Minibinder replacements against a YhcH/YjgK/YiaL family protein

The target was a YhcH/YjgK/YiaL family protein from Marispirochaeta.

Target sequence: MVQDRLTNGEKYTFLGKNFADAFKFLASVKAEELEEGKITVNGDAVYALVQKYTTKDPSEGALETHKRYADIQVILKGRERIDYCYAEGMTVKTPYSEDRDVAFFEMKEASRLLLEAGDFAVFLPDDAHAPKLSAGAPSDVLKIVVKVAL

Starting binder: GEEEEEEEIERLKAKFEDLMEEAENTDDKPDRNFLFEVMENVLDEIKKYDPELMRALLAEAQAHGYVLNIAQ

The two are predicted to dock like this:
Amino acid sequence: MVQDRLTNGEKYTFLGKNFADAFKFLASVKAEELEEGKITVNGDAVYALVQKYTTKDPSEGALETHKRYADIQVILKGRERIDYCYAEGMTVKTPYSEDRDVAFFEMKEASRLLLEAGDFAVFLPDDAHAPKLSAGAPSDVLKIVVKVAL
Amino acid sequence: GEEEEEEEIERLKAKFEDLMEEAENTDDKPDRNFLFEVMENVLDEIKKYDPELMRALLAEAQAHGYVLNIAQ
């Protein structure tokens, strides 16, 4: 797992070609011009999901993992808590779905990441994460999740 | 007030049903994944007003084989 400011995104292009495409795309983003939806960056290898929502109480979270894609989760407006732990010793809530590339697990004690506008986190397959959580009061969030094929 | 909440609940329910229909007509996995993310966000909002409605809509999505994560 990596957490950094989006302005430092160039440090992570060494992770591979698809990550380089993802961070190049993110460097071009203008939050005021974004609409909710899916953006194709490079076929199915790199795509982005733009979402708006209000964060929820941490008691309503769930840990998730992905196998075929990494997440680059970017907060453009608002603030969000994301809980993180190694993907081991977890209780399965929803088995892995090939179609969605996701499995869900019961919450467990985890590291509490705080992301504010301009922050990002990278989650790899062994990085179980519970996003969309309130850090104190609920916050309206504009988020990009870039899915990066591994 | 209560009338504004009822209008919001009806708007959210209609939005969820539209997303369900769109997902049935979408074959591209990235596009479907976006729809599933929005469905989860809508269920989170409905739960704040009417948890029983949220559970009924979730059950409908599950009957279509959709994998959605929401605390019941």
């Amino acid at each position: 797992m990596v957490q950094d400011r989006l302005t430092n995104g160039e440090k992570y292009t060494f992770l591979g070609k698809n990550f380089a495409d993802a961070f190049k795309f993110l460097a071009s983003v203008k939050a005021e011009e974004l609409e909710e939806g899916k953006i194709t960056v490079n076929g199915d290898a790199v795509y982005a999901l733009v979402q708006k929502y209000t964060t929820k109480d941490p008691s309503e979270g769930a840990l998730e993992t992905h196998k075929r894609y990494a997440d680059i989760q970017v907060i453009l407006k608002g603030r969000e808590r994301i809980d993180y732990c190694y993907a081991e010793g977890m209780t399965v809530k929803t088995p892995y779905s090939e179609d969605r590339d996701v499995a869900f697990f019961e919450m467990k004690e985890a590291s509490r990441l705080l992301l504010e506008a301009g922050d990002f986190a990278v989650f790899l397959p062994d990085d179980a994460h519970a996003p969309k959580l309130s850090a104190g009061a609920p916050s309206d969030v504009l988020k990009i999740v870039v899915k990066v094929a591994l | 007030g209560e009338e504004e909440e009822e209008e919001e609940i009806e708007r959210l329910k209609a939005k969820f049903e539209d997303l369900m229909e769109e997902a049935e007509n979408t074959d591209d996995k990235p596009d479907r994944n976006f729809l599933f993310e929005v469905m989860e966000n809508v269920l989170d909002e409905i739960k704040k007003y009417d948890p029983e409605l949220m559970r009924a809509l979730l059950a409908e999505a599950q009957a279509h084989g959709y994998v959605l994560n929401i605390a019941q």

All structures and effects on binding were computed, not measured.

Round 1 made D31E/E37D/N41D in the binder. Asp31 had paired with target Lys38, Glu37 with target Arg100 and Lys132, and Asn41 had hydrogen-bonded to target Gln51 and Lys132. The result was a predicted loss. The shorter Asp37 kept only the arginine bridge, Asp41 took over the lysine, and Glu31 formed no bridge, suggesting a weakened polar network.

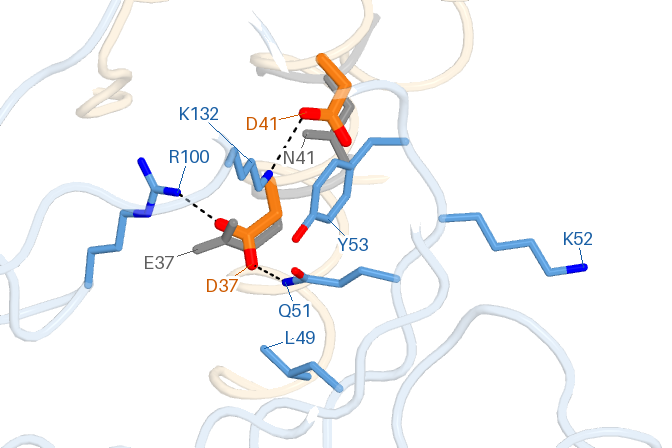
E37D/N41D near target Gln51, Arg100 and Lys132, with old side chains gray, new ones orange and target residues blue. Each close-up shows one of several predicted models, with close polar atoms joined by dashes; only those that persist from model to model count as bonds in the text.

Round 2 tried K29R/F36Y/K48R. Lys29 had paired with target Asp99, Phe36 had rested on target Arg100, and Lys48 had grazed target Thr54. This design scored above the start and became the parent sequence. Arg29 kept its bridge, while Tyr36 hydrogen-bonded to target Asp99 and Arg48 to the backbone of target Thr54. Either added bond may have helped.

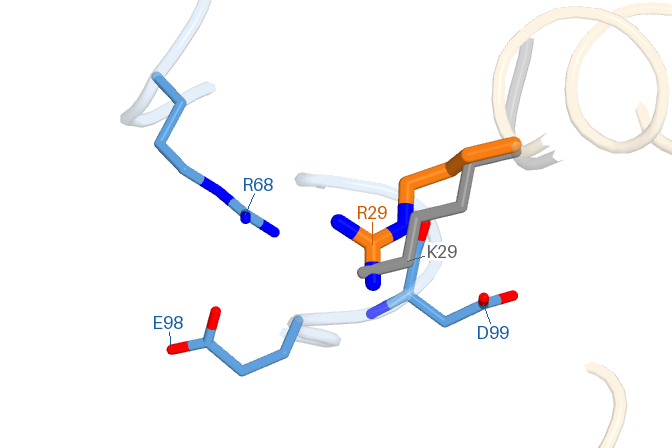
K29R beside target Arg68, Glu98 and Asp99.

In round 3, D28Y/D31Q/N41R replaced both aspartates paired with target Lys38 and the asparagine bonded to target Gln51 and Lys132. Predicted binding was reduced. Tyr28 bonded to target Asp44 and Arg41 paired with target Glu36, apparently too little to repay the lost interactions.

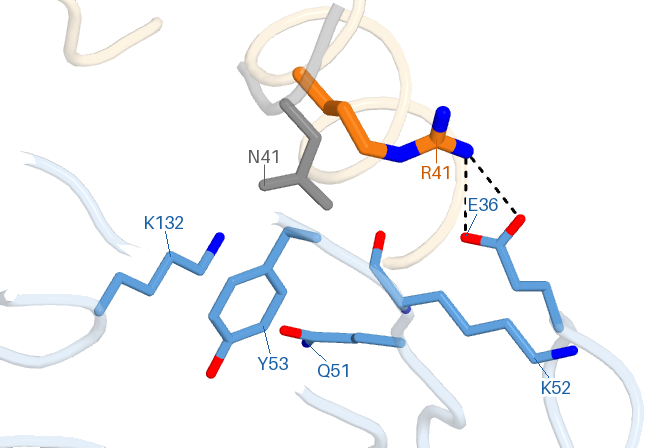
N41R among target Glu36, Gln51, Lys52 and Tyr53.

Round 4 introduced K47R/V67H/N69L. Lys47 had paired with target Glu60, Val67 had lain against target Ser97 and Phe104, and Asn69 against the same ring. A large predicted loss followed. Arg47 and Leu69 kept those contacts, but His67 lost the valine's packing and the binder shifted, perhaps because the polar ring fitted poorly.

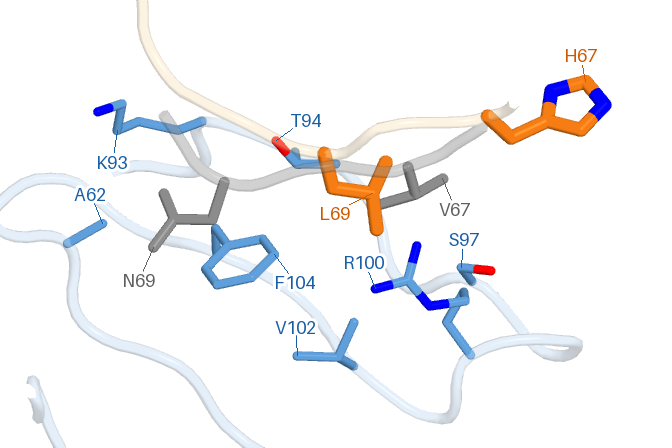
V67H/N69L near target Ser97, Arg100 and Phe104.

Round 5 tested E37K/K47V/I70Q. Glu37 had bridged target Arg100 and Lys132, Lys47 had paired with target Glu60, and Ile70 had brushed target Lys93. The set was expected to hurt. Gln70 gained a backbone hydrogen bond, but the bridges disappeared, and Lys37 probably repelled target Arg100.

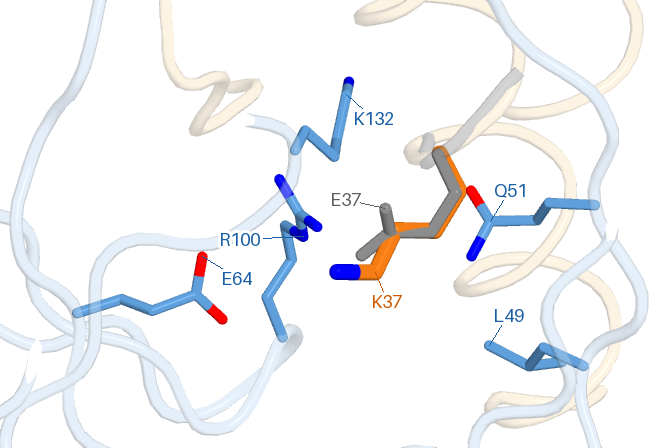
E37K near target Gln51, Arg100 and Lys132.

Round 6 made D28E/E37R/A71K, where the old residues had contacted target Lys38, the target's Arg100 and Lys132 pair, and target Glu60, respectively. It scored below the parent sequence. Arg37 reached target Glu64 and Lys71 the backbone of target Ser59. The original bridges were gone, however, and positive charge again sat beside target Arg100, both plausible costs.

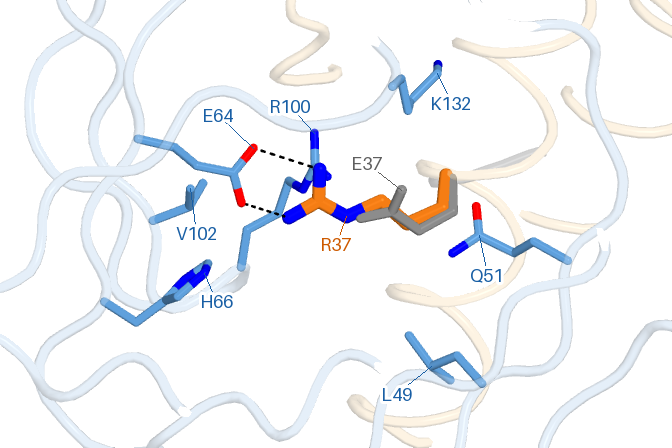
E37R among target Glu64, Arg100 and Lys132.

Round 7 brought R32N/F34H/E40W. Arg32 had paired with target Asp99 and Glu40 with target Arg100, while Phe34 had covered target Glu36, Gly37 and Leu49. The combination was predicted to be severely damaging. The binder could not be placed reliably, so no new contacts could explain the result.

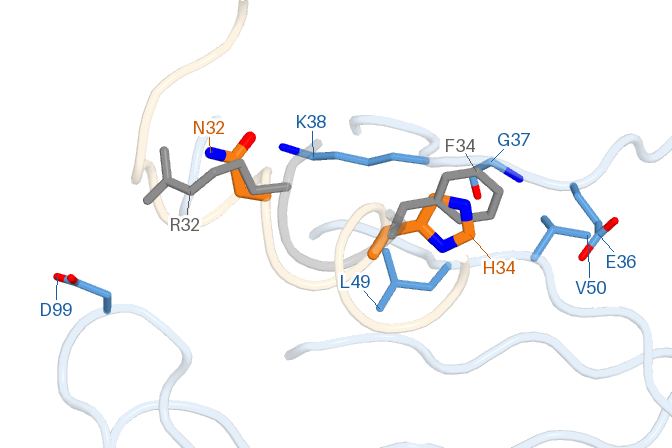
R32N/F34H with target Glu36, Gly37, Leu49 and Asp99.

In round 8, R29N/E37V/N41Q changed the arginine paired with target Asp99 and both residues engaging target Gln51 and Lys132. Predicted binding was reduced. Asn29 and Gln41 bonded to the target backbone, and Val37 still touched target Gln51. Losing the salt bridges probably mattered even without added repulsion.

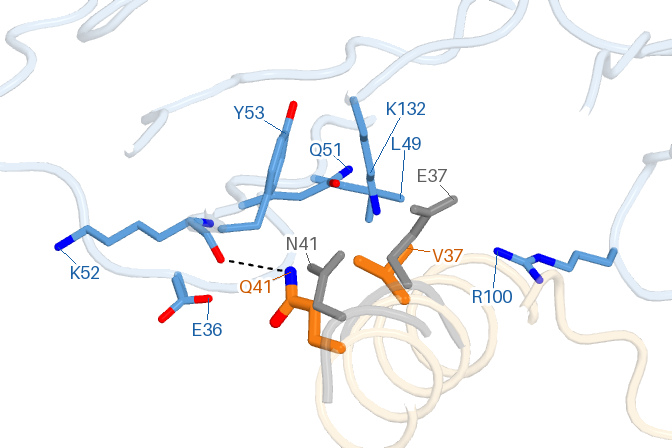
E37V/N41Q near target Gln51, Lys52, Arg100 and Lys132.

Round 9 tried E37D/V67A/L68M. Glu37 had held its two bridges, Val67 had contacted target Ser97 and Phe104, and Leu68 had only skimmed the surface. The outcome was a predicted loss. Met68 remained peripheral, Asp37 missed target Lys132, and Ala67 retained just its backbone bond to target Arg100. Both shortened side chains seemed to lack reach.

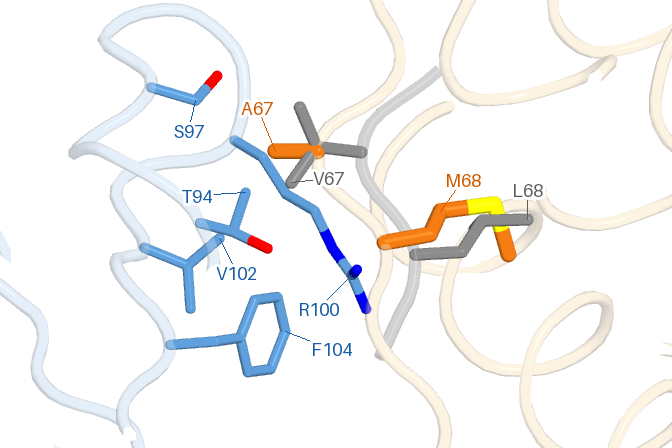
V67A/L68M near target Ser97, Arg100 and Phe104.

Round 10 tested P30A/E37D/L68F, changing the bridging Glu37, the peripheral Leu68 and a proline seated on target Lys38, Asp44 and Tyr47. It scored below the parent sequence. Ala30 lost target Asp44, Phe68 added little, and Asp37 again missed target Lys132. Binder Glu40 picked up that lysine, apparently without compensating.

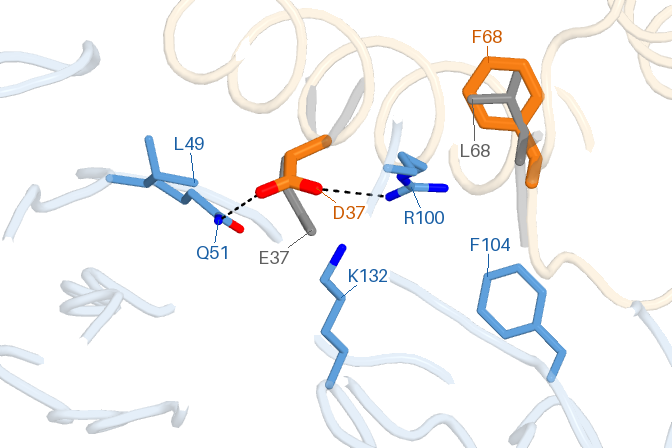
E37D/L68F with target Gln51, Arg100, Phe104 and Lys132.

Round 11 introduced R32Q/E37K/V67I. Arg32 had paired with target Asp99, Glu37 with target Arg100 and Lys132, and Val67 had touched target Ser97 and Phe104. Predicted binding was sharply reduced. Gln32 disengaged, Ile67 lost the serine, and Lys37 paired with target Glu64 but lay near target Arg100. Poorer charge matching likely contributed.

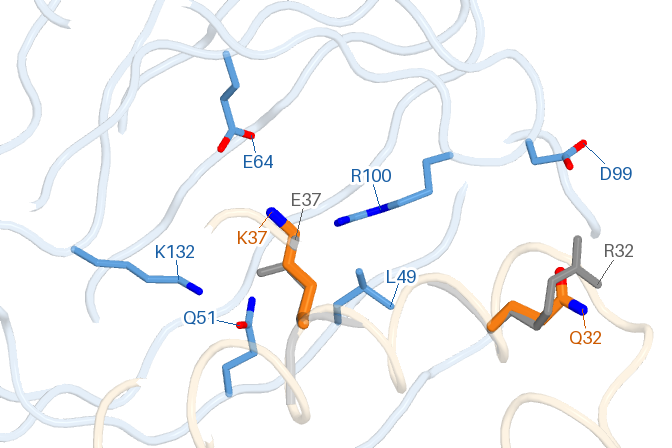
R32Q/E37K near target Glu64, Asp99 and Arg100.

Round 12 made Y36R/V67L/L68A. Tyr36 had engaged target Asp99 and Arg100, while Val67 and, faintly, Leu68 had met target Arg100 and Phe104. These replacements were expected to hurt badly. Arg36 paired with target Asp99, but neither Leu67 nor Ala68 held a lasting contact, suggesting that the binder's loop had lost its anchor.

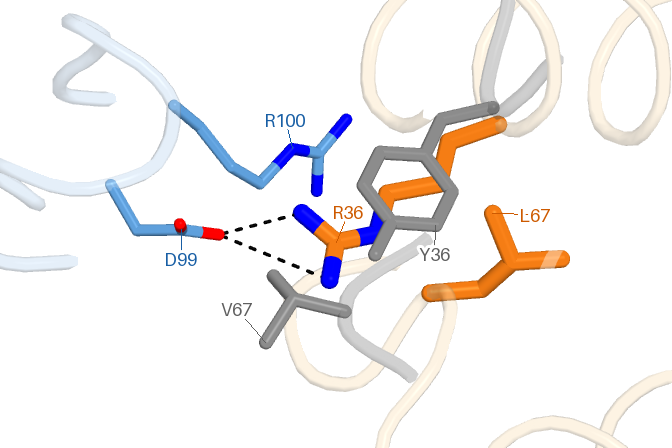
Y36R/V67L near target Asp99 and Arg100, with the old binder overlaid on the new pose.

Round 13 tried Y36K/R48E/I70V. Tyr36 had bonded to target Asp99 and Arg48 to target Thr54, while Ile70 had grazed target Lys93. The design scored far below the parent sequence. Lys36 paired with the aspartate and Val70 stayed marginal, but Glu48 let go of the target. That detachment or the missing aromatic ring may have been responsible.

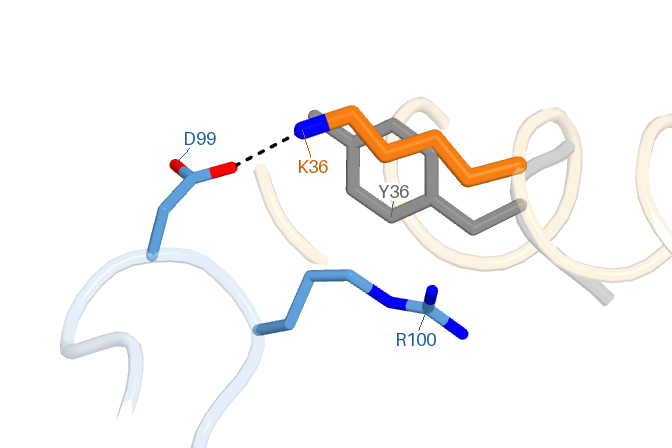
Y36K beside target Asp99 and Arg100.

In round 14, T26S/Y36F/I70V changed a threonine with no stable contact, the tyrosine bonded to target Asp99 and the marginal Ile70. Predicted binding was essentially unchanged, and the parent sequence was kept. Phe36 lost the hydrogen bond but still rested on target Arg100, so the ring probably mattered more than its hydroxyl.

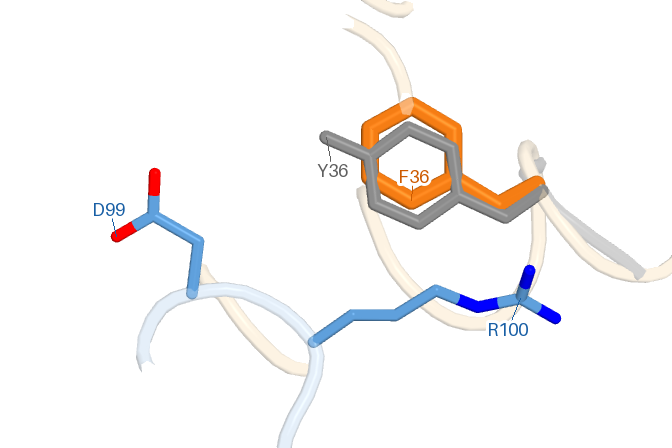
Y36F beside target Asp99 and Arg100.

Round 15 tested D31R/N33H/D44N. Binder Asp31 and Asp44 had paired with target Lys38 and Lys56, and Asn33 had bonded to target Tyr47. The set was predicted to be tolerated, scoring about level, and was not carried forward. Both bridges vanished, while His33 kept the bond and added packing against target Leu49 and Lys147. Either the bridges were dispensable or the packing offset them.

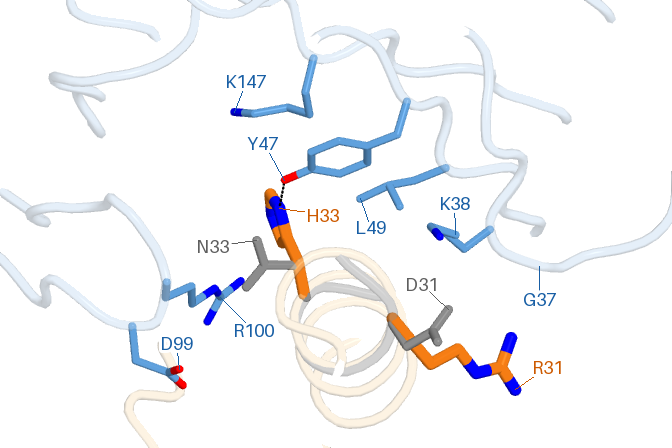
D31R/N33H near target Lys38, Tyr47, Leu49 and Lys147.

Round 16 brought F34M/E40A/N69Q. Phe34 had covered target Glu36, Gly37 and Leu49, Glu40 had paired with target Arg100, and Asn69 had touched target Phe104. The predicted loss was large. The binder shifted, with Met34 moving to target Lys38, Asp44 and Tyr47, although Gln69 kept its partner. Losing the ring at 34 or the bridge at 40 may have unseated the helix.

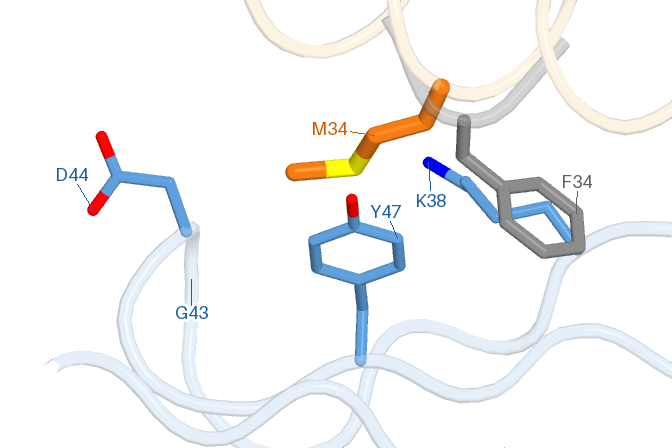
F34M near target Lys38, Asp44 and Tyr47, with the old binder overlaid on the new pose.

Round 17 made N33Q/V38A/E40D. Asn33 had bonded to target Tyr47, Val38 had lacked a stable contact, and Glu40 had paired with target Arg100. The set was predicted to be advantageous and was kept. The longer Gln33 lay against target Tyr47 and Arg100 and bonded to the backbone of target Asp99. Asp40 retained the bridge, Ala38 stayed uninvolved, and binder Arg29 gained a bond to the backbone of target Glu98. A closer fit along this target loop was the likely reason, though no replacement was tested alone.

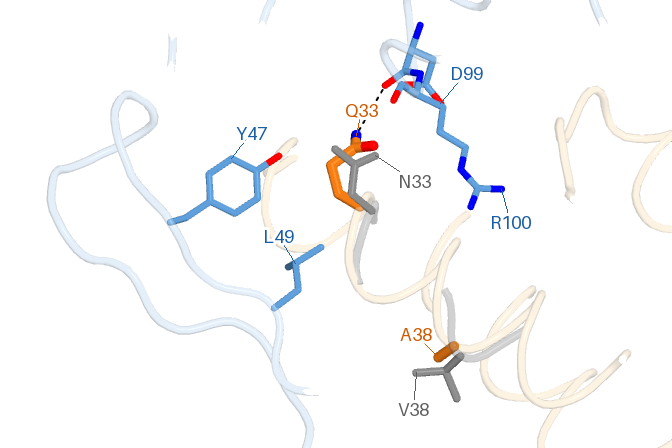
N33Q/V38A with target Tyr47, Leu49, Asp99 and Arg100.

The best design combined K29R/F36Y/K48R with N33Q/V38A/E40D and showed a large predicted gain over the start.

Final binder: GEEEEEEEIERLKAKFEDLMEEAENTDDRPDRQFLYEAMDNVLDEIKRYDPELMRALLAEAQAHGYVLNIAQ

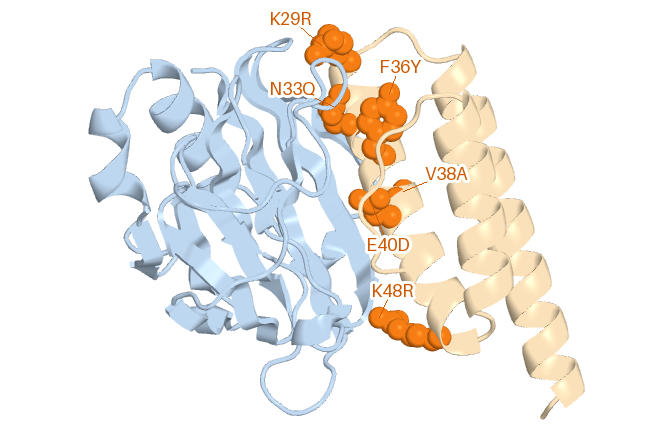
The final complex, with the target pale blue, the binder pale orange and side chains that differ from the start as orange spheres.

Overall, the predictions favored a binder helix fitted around target Asp99 and Arg100, with arginines at 29 and 32, glutamine at 33, an aromatic ring at 36 and an acid at 40. They also favored Glu37, long enough to bridge target Arg100 and Lys132, alongside Asn41. Binder Phe34 and Arg48 extended the interface, and the compact Val67 held the binder's loop against target Ser97 and Phe104. Because replacements came in groups, each preference remained an inference.

The changes to avoid were shortening, neutralizing or reversing the charge of Glu37, replacing Val67 or Asn41, and putting a basic residue at 36, all of which appeared only in predicted losses. Changing Phe34 while removing the acid at 40 was also expected to hurt badly. Binder positions 26, 31, 44 and 70 appeared more permissive.